The target is a bacterial DUF1492 domain-containing protein.

Target sequence: MASAKVLYNLEKTMNTYKELKKKLEMLSMSIIKIRPMDGNNNSKITILDKLLEMDDMLDGLDEKEEMLLRLVYLEGTTFEKASSTIGVSRATAFRMRDRAATKIYEMKGRIYVSMPGCV

Starting antibody Fv, its heavy (H:) and light (L:) chains each numbered sequentially: VH: QVQLQQSGADLVRPGASVKLSCTASGFAFTSGSNHWVKQRPEQGLEWIGRINPSFPPVKYAPKFQDKATLTADTSSNTAYLQLSSLTSEDTAVYYCGRQQPSGSWGQGTTLTVSS VL: DIVMTQSQKLMSTSVGDRVSITCKASQIKNLNVAWYQQKPGQSPKPLIYLAYNRFTGVPDRFTGSGSGTDFTLTINNVQSDDLADYFCLQRRYKRVTFGAGTKLELK

Modelled complex:
Amino acid sequence: MASAKVLYNLEKTMNTYKELKKKLEMLSMSIIKIRPMDGNNNSKITILDKLLEMDDMLDGLDEKEEMLLRLVYLEGTTFEKASSTIGVSRATAFRMRDRAATKIYEMKGRIYVSMPGCV
Amino acid sequence: QVQLQQSGADLVRPGASVKLSCTASGFAFTSGSNHWVKQRPEQGLEWIGRINPSFPPVKYAPKFQDKATLTADTSSNTAYLQLSSLTSEDTAVYYCGRQQPSGSWGQGTTLTVSS
Amino acid sequence: DIVMTQSQKLMSTSVGDRVSITCKASQIKNLNVAWYQQKPGQSPKPLIYLAYNRFTGVPDRFTGSGSGTDFTLTINNVQSDDLADYFCLQRRYKRVTFGAGTKLELK
């Protein structure tokens, strides 16, 4: 079982991804865009860059681990349905979540150290 | 603005290996992704793979899994594409590109594989 | 993988015309669709990101539109300098995939 700290970090990370995706969709649905270079445009690029980095992080997981996290945390699927979709038992899905959570926790430590000058 | 400078044109023999370079200037090569693309006139653009120094697993298109090796040196702001076991099918222009913030591409490196 | 299809390989136009280049994705998802311009002997140049947004320095006559699986690059008031190949691409999840390109030429 992953620690409560590791699981909290997973939930925070995936919620951040979900909120950034929602914000990007809202900004992209703005109907009246007179100038692409305004502050709204720069915000979209910044959000997109962050989402692309988080996608690269998730690519570092096993394929089924990544699929599980996207189904459960981003699409709101239950562990029961997600485990069925990826072809594992519910118990195996929780173990996969714990492994993925540990990998993300370690990667997020490297992200902070690896991106000290990233604006 | 970000500029990507690629190594010069190269002529190599079949069976050899080559290492192409792509150096960033005007923006530090830090966490962002660096992508490599192959272009032949009749084949269009083919994505080779990407490297992100923060997330070590390099990702390759299946076609290039056994052909290409991507590496990076963040201290010199340089990404590398190594192509092995060269054949005439590897004759192409190779581009490096950064995904964001500008979506910049290098000027391309022409590789010619000739016996 | 997501396949990006540009059904029009070649389009002929005249200066001053309005041209629409289409791109269809094989899956319905919120894709990061971009459009690139490539002139003979040059590297690709970015035009549009997130389907709708012009990169810095791209003239207002270039507009991106689309939803679901169908994306369009529209060039209003075509100039001779706009004669080039135009590629759509997407990046989300795993890989970048490109459309085959649409060449824009004068009639």

All structures and the effects of all sequence changes are inferred from a computational model, not measured.

What happens when H:S54T/H:P101G alters both CDR-H2 and CDR-H3?

Prediction: The mutant is a better predicted binder and becomes the working design. H:P101 only grazed target I45 and D49, whereas glycine makes a backbone hydrogen bond to D49, plausibly helped by its flexibility and the amide hydrogen that proline lacks. H:T54 lightly touches target E53 and R110. The pose also shifts, and neither substitution can be credited alone.

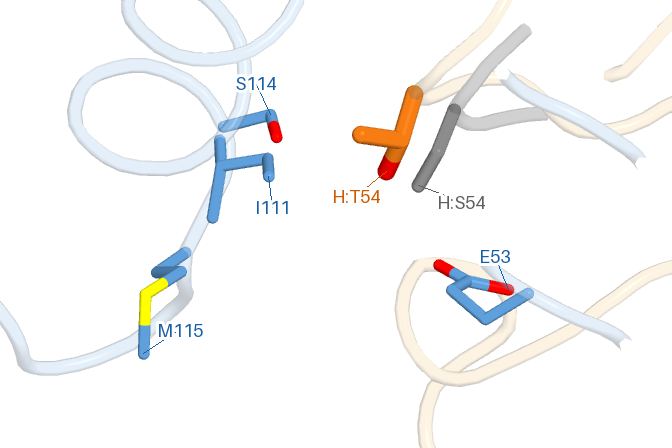
H:S54T near target E53, I111, S114 and M115, with the old side chain gray, the new one orange and target residues blue. Throughout, dashed lines are the polar contacts of just the one model drawn; the text goes by what most predictions agree on, which may be fewer bonds.

How does H:F55P, in CDR-H2, fare?

Prediction: It underperforms in silico and is set aside. Phenylalanine lay against target E53, D56 and the hydrophobic group M57, M107 and I111. Proline reaches only M107 and R110, the pose moves, and hydrogen bonds to target E53 and D59 disappear. Its compact ring probably covers this patch too poorly.

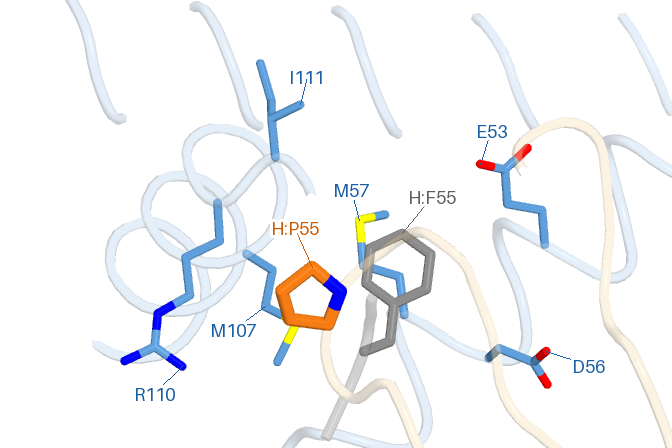
H:F55P with target E53, D56, M57, M107, R110 and I111.

What about leucine there, paired with a CDR-H3 change in H:F55L/H:Q100S?

Prediction: Predicted affinity falls, so the working design stands. Leucine retains only target D56 and M57, and nearby H:N52 loses its hold on D56. Meanwhile, serine scarcely reaches target D49, against which H:Q100 rested. Either substitution could be responsible.

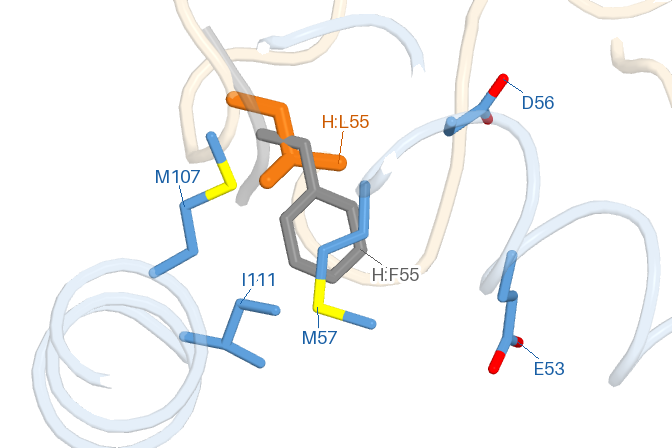
H:F55L with target E53, D56, M57, M107 and I111.

What follows from H:S31N/H:K59E, which reverses a charge in CDR-H2?

Prediction: This mutant is less likely to bind, by the model, and is dropped. H:K59 lay along target D59 and hydrogen-bonded to its backbone. Glutamate finds no lasting contact, probably because the acidic surface repels it. In CDR-H1, asparagine brushes target E53 just as serine did.

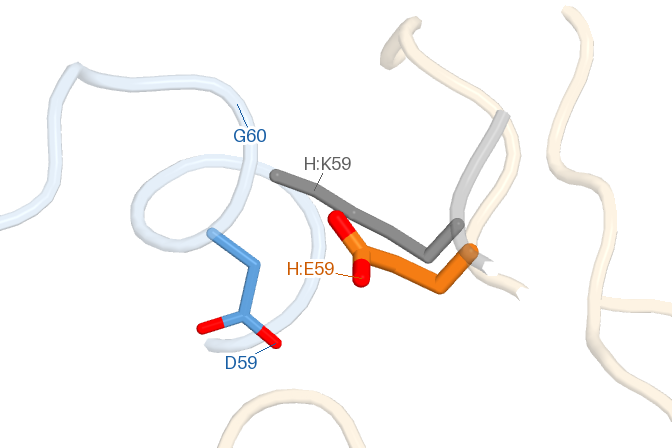
H:K59E beside target D59 and G60.

And if that position stays positive, in H:K59R/L:F55N?

Prediction: Predicted affinity is about level, and the working design stays. Arginine preserves the lysine's contacts and adds a salt bridge to target D59, with no evident net benefit for the pair. In CDR-L2, neither L:F55 nor its replacement engages the target steadily.

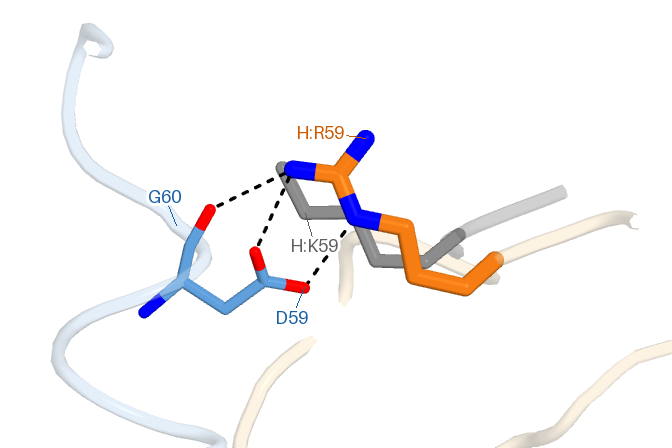
H:K59R beside target D59 and G60.

What does H:F29Y/H:F55L do, with the leucine now accompanied by a CDR-H1 change?

Prediction: It outperforms the working design in silico and replaces it. This time leucine keeps target M107 and I111 as well as D56 and M57, so an aliphatic side chain can cover the patch. H:Q100 gains a hydrogen bond to the backbone of target D49, although H:N52 loses its bonds to target E53 and D56. Neither H:F29 nor H:Y29 makes a steady contact, so any effect there is presumably indirect. The gain belongs to the pair.

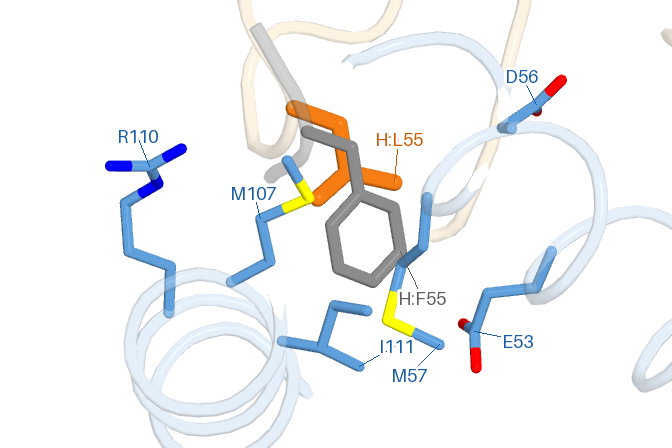
H:F55L among target E53, D56, M57, M107, R110 and I111.

How does the model respond to H:Q99F/L:N53S, in CDR-H3 and CDR-L2?

Prediction: The result is a poorer predicted binder, which is not kept. H:Q99 leaned on target L52 and hydrogen-bonded to D56, while phenylalanine cannot form that bond and only skims L52. L:S53 keeps the asparagine's hydrogen bond to target K44 but loses that to S28. H:T54 also lets go of target R110, leaving several possible causes.

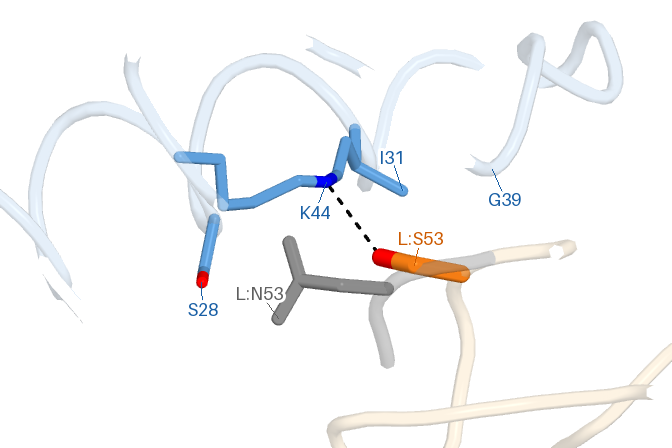
L:N53S with target S28, I31, G39 and K44.

What if adjacent CDR-H3 residues change together, as in H:Q100N/H:G101H?

Prediction: Predicted affinity falls sharply, and both substitutions are discarded. The shorter asparagine loses the glutamine's packing and hydrogen bond at target D49. Histidine keeps the glycine's backbone bond and adds contacts with target I45 and D49, but the pose shifts. Lost reach, added bulk or both may outweigh those new contacts.

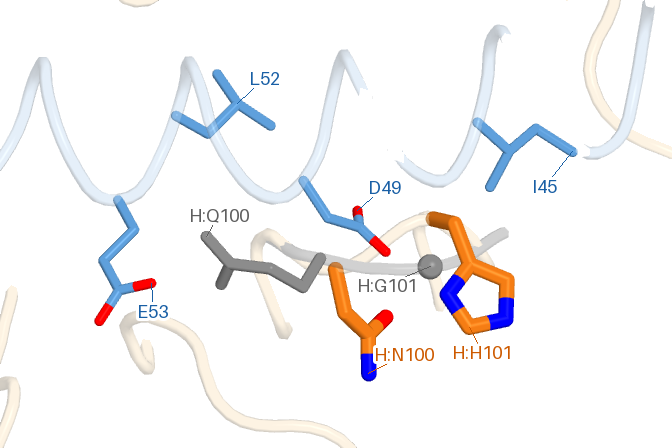
H:Q100N/H:G101H with target I45, D49, L52 and E53.

Where does L:Y49M/L:K94H, spanning the framework and CDR-L3, lead?

Prediction: The mutant underperforms in silico and is left behind. L:Y49 hydrogen-bonded to target N41 and lay across K44, I45 and L48, whereas methionine just grazes L48. Histidine trades the salt bridge between L:K94 and target E66 for hydrogen bonds to the target backbone at D59 and L61, plus packing against D59 and E63. These apparently do not make up for the lost ring, the lost charge or both.

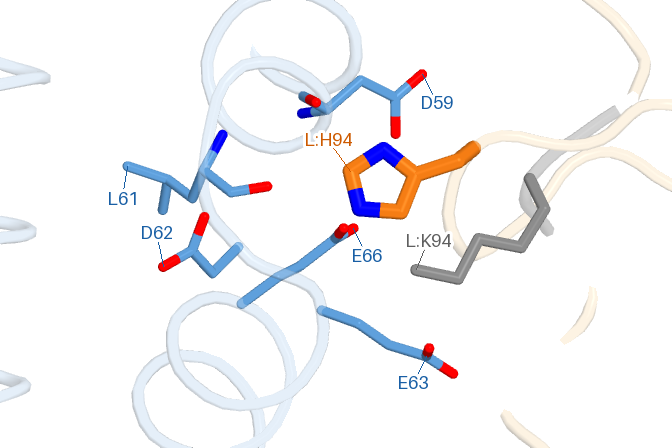
L:K94H near target D59, L61, D62, E63 and E66.

What is the effect of H:S33T/L:R91F, in CDR-H1 and CDR-L3?

Prediction: Binding becomes far less likely, by the model, so the working design is unchanged. Threonine preserves the serine's hydrogen bond to target D56. Phenylalanine settles against target L52 but gives up the arginine's salt bridge to D56, and several heavy-chain contacts vanish too. The missing charge is the likelier cause, though this pair does not isolate it.

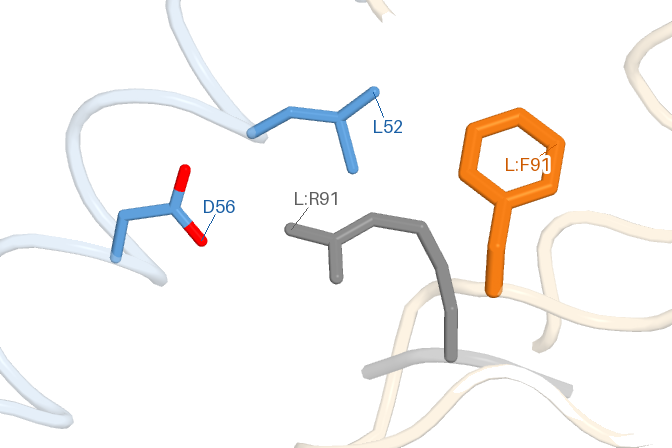
L:R91F beside target L52 and D56.

Suppose neighboring CDR-L3 arginines become small residues: how does L:R91S/L:R92G do?

Prediction: It is a much poorer predicted binder and is rejected. The salt bridge from L:R91 to target D56 goes, as do the links from L:R92 to target D55 and Y17. Serine and glycine make only glancing contact, and heavy-chain hydrogen bonds are lost as well. This acidic stretch seems to suit long, positive side chains.

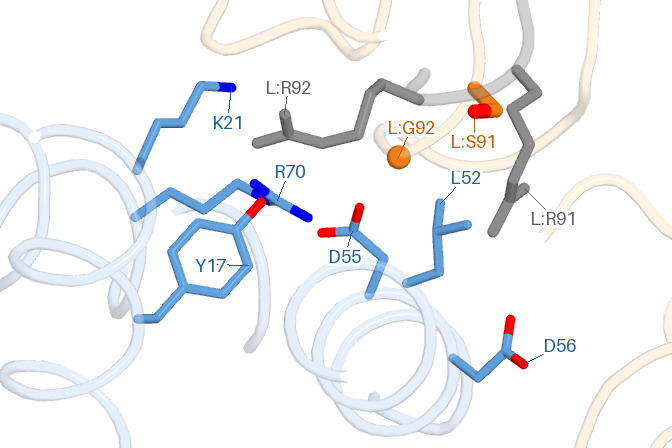
L:R91S/L:R92G with target Y17, K21, L52, D55, D56 and R70.

What does H:Q100S do by itself?

Prediction: Predicted affinity drops steeply, and glutamine stays. Serine seems too short to lie against target D49 and bond to its backbone, and more distant packing by H:T54 and L:L50 also suffers. This suggests that shortening H:Q100 contributed to the earlier losses with H:F55L/H:Q100S and H:Q100N/H:G101H.

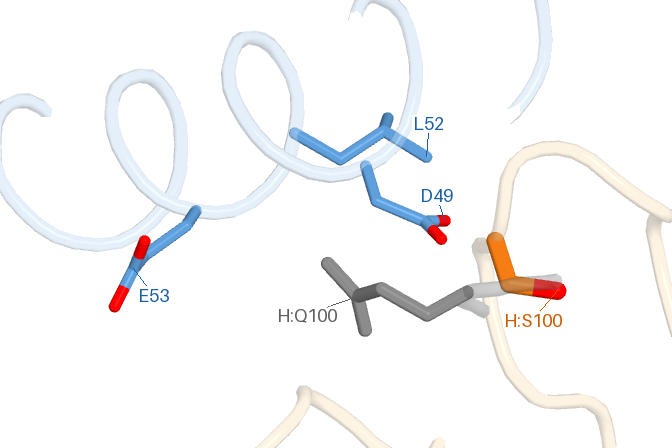
H:Q100S near target D49, L52 and E53.

How does L:N30S/L:Y49F compare with the working design?

Prediction: It performs about equally in silico and is not adopted. Phenylalanine loses the tyrosine's hydrogen bond but lies against target N41, K44, I45 and L48. In CDR-L1, serine gives up a hydrogen bond to target K21. Neither bond appears essential, so the ring of L:Y49 probably matters more than its hydroxyl.

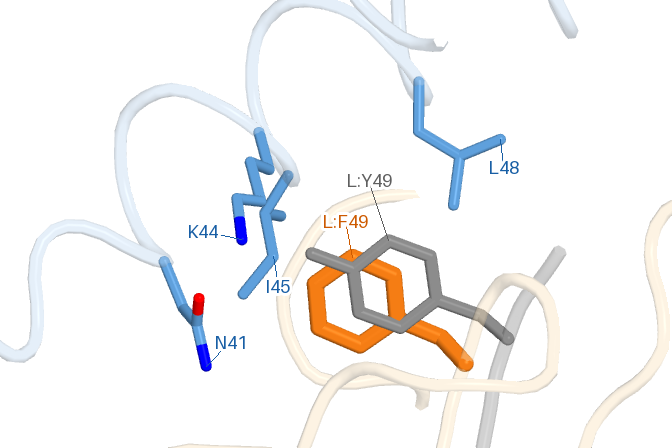
L:Y49F with target N41, K44, I45 and L48.

And what of a positive charge at that framework position, L:Y49R?

Prediction: The mutant underperforms badly in silico, so tyrosine remains. Arginine forms a salt bridge with target D49 and touches L48 and L52, but abandons N41, K44 and I45. H:Q100 also loses its bond to the D49 backbone. Together with the methionine and phenylalanine mutants, this points to a preference for a flat aromatic ring.

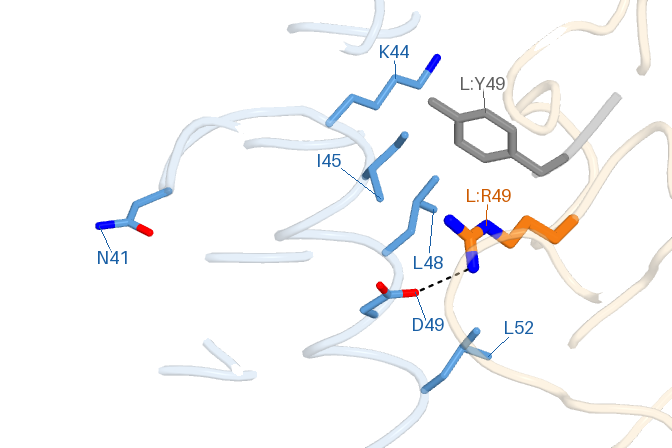
L:Y49R among target N41, K44, I45, L48, D49 and L52.

What happens when L:R91E reverses a charge in CDR-L3?

Prediction: The mutant is far less likely to bind, by the model, and is discarded. The model cannot place it reliably on the target, so no new contacts can be read. Arginine paired with target D56, and repulsion between that aspartate and glutamate is a reasonable inference.

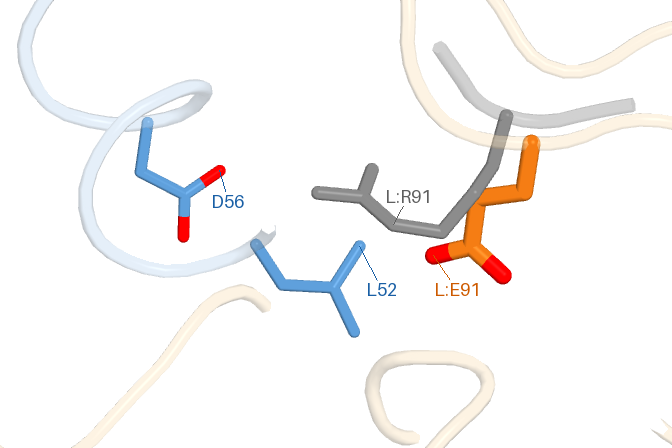
L:R91E with target L52 and D56.

What comes of exchanging a CDR-H2 proline through H:P57V?

Prediction: Predicted affinity rises, and the mutant becomes the working design. Proline had no stable contact, while valine rests against target D59 and G60. The backbone of H:L55 gains a hydrogen bond to target R110, although H:R50 loses its packing against target D56. Removing the proline ring may let the loop settle against the target helix.

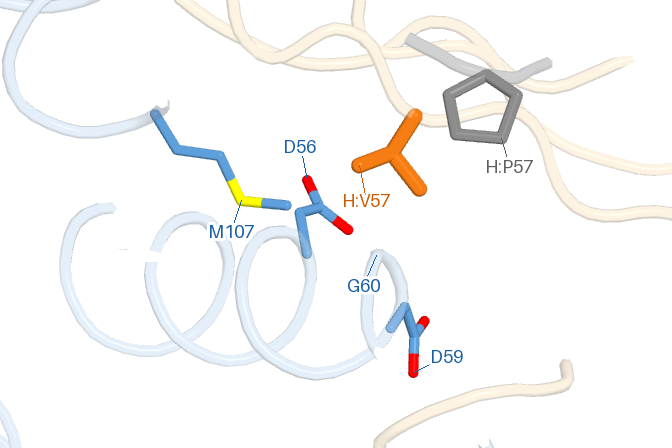
H:P57V near target D56, D59, G60 and M107.

The best design overall carries H:F29Y/H:S54T/H:F55L/H:P57V/H:P101G and an unchanged light chain. It is a far better predicted binder than the start, with a confidently modelled interface.

Final sequence: VH: QVQLQQSGADLVRPGASVKLSCTASGFAYTSGSNHWVKQRPEQGLEWIGRINPTLPVVKYAPKFQDKATLTADTSSNTAYLQLSSLTSEDTAVYYCGRQQGSGSWGQGTTLTVSS VL: DIVMTQSQKLMSTSVGDRVSITCKASQIKNLNVAWYQQKPGQSPKPLIYLAYNRFTGVPDRFTGSGSGTDFTLTINNVQSDDLADYFCLQRRYKRVTFGAGTKLELK

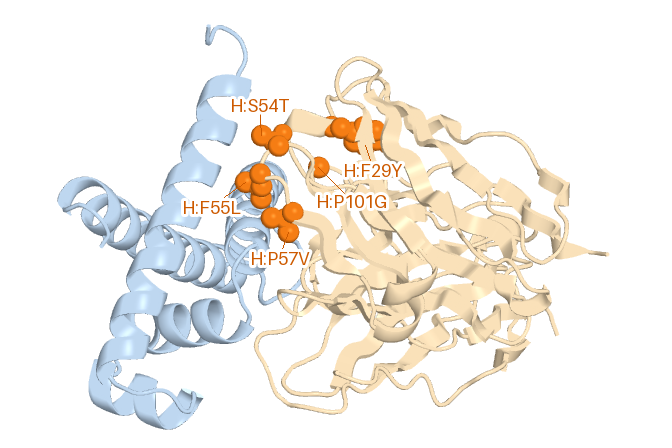
The final complex, with the target pale blue, the binder pale orange and side chains that differ from the start as orange spheres.

What, then, does this target want from a binder? Along its acidic D56, D59 and E66, the predictions favor positive side chains at H:R50, H:K59 and L:K94, with hydrogen-bond donors at H:S33 and H:Q99. They strongly favor keeping L:R91, since every mutant replacing it fares far worse. In the final model it rests against target L52 without the D56 salt bridge, however, so that bridge may not be its whole role.

Around target D49, the predictions favor the reach of H:Q100 beside a small H:G101. The patch at target M57, M107 and I111 suits hydrophobic H:L55, flanked by H:T54 and H:V57, while the surface around target N41 and I45 suits an aromatic ring at L:Y49. The changes to avoid, by the model, are acidic residues facing the acidic stretch, a shorter side chain at H:Q100, proline in place of H:L55 and loss of the L:Y49 ring, even in exchange for a salt bridge.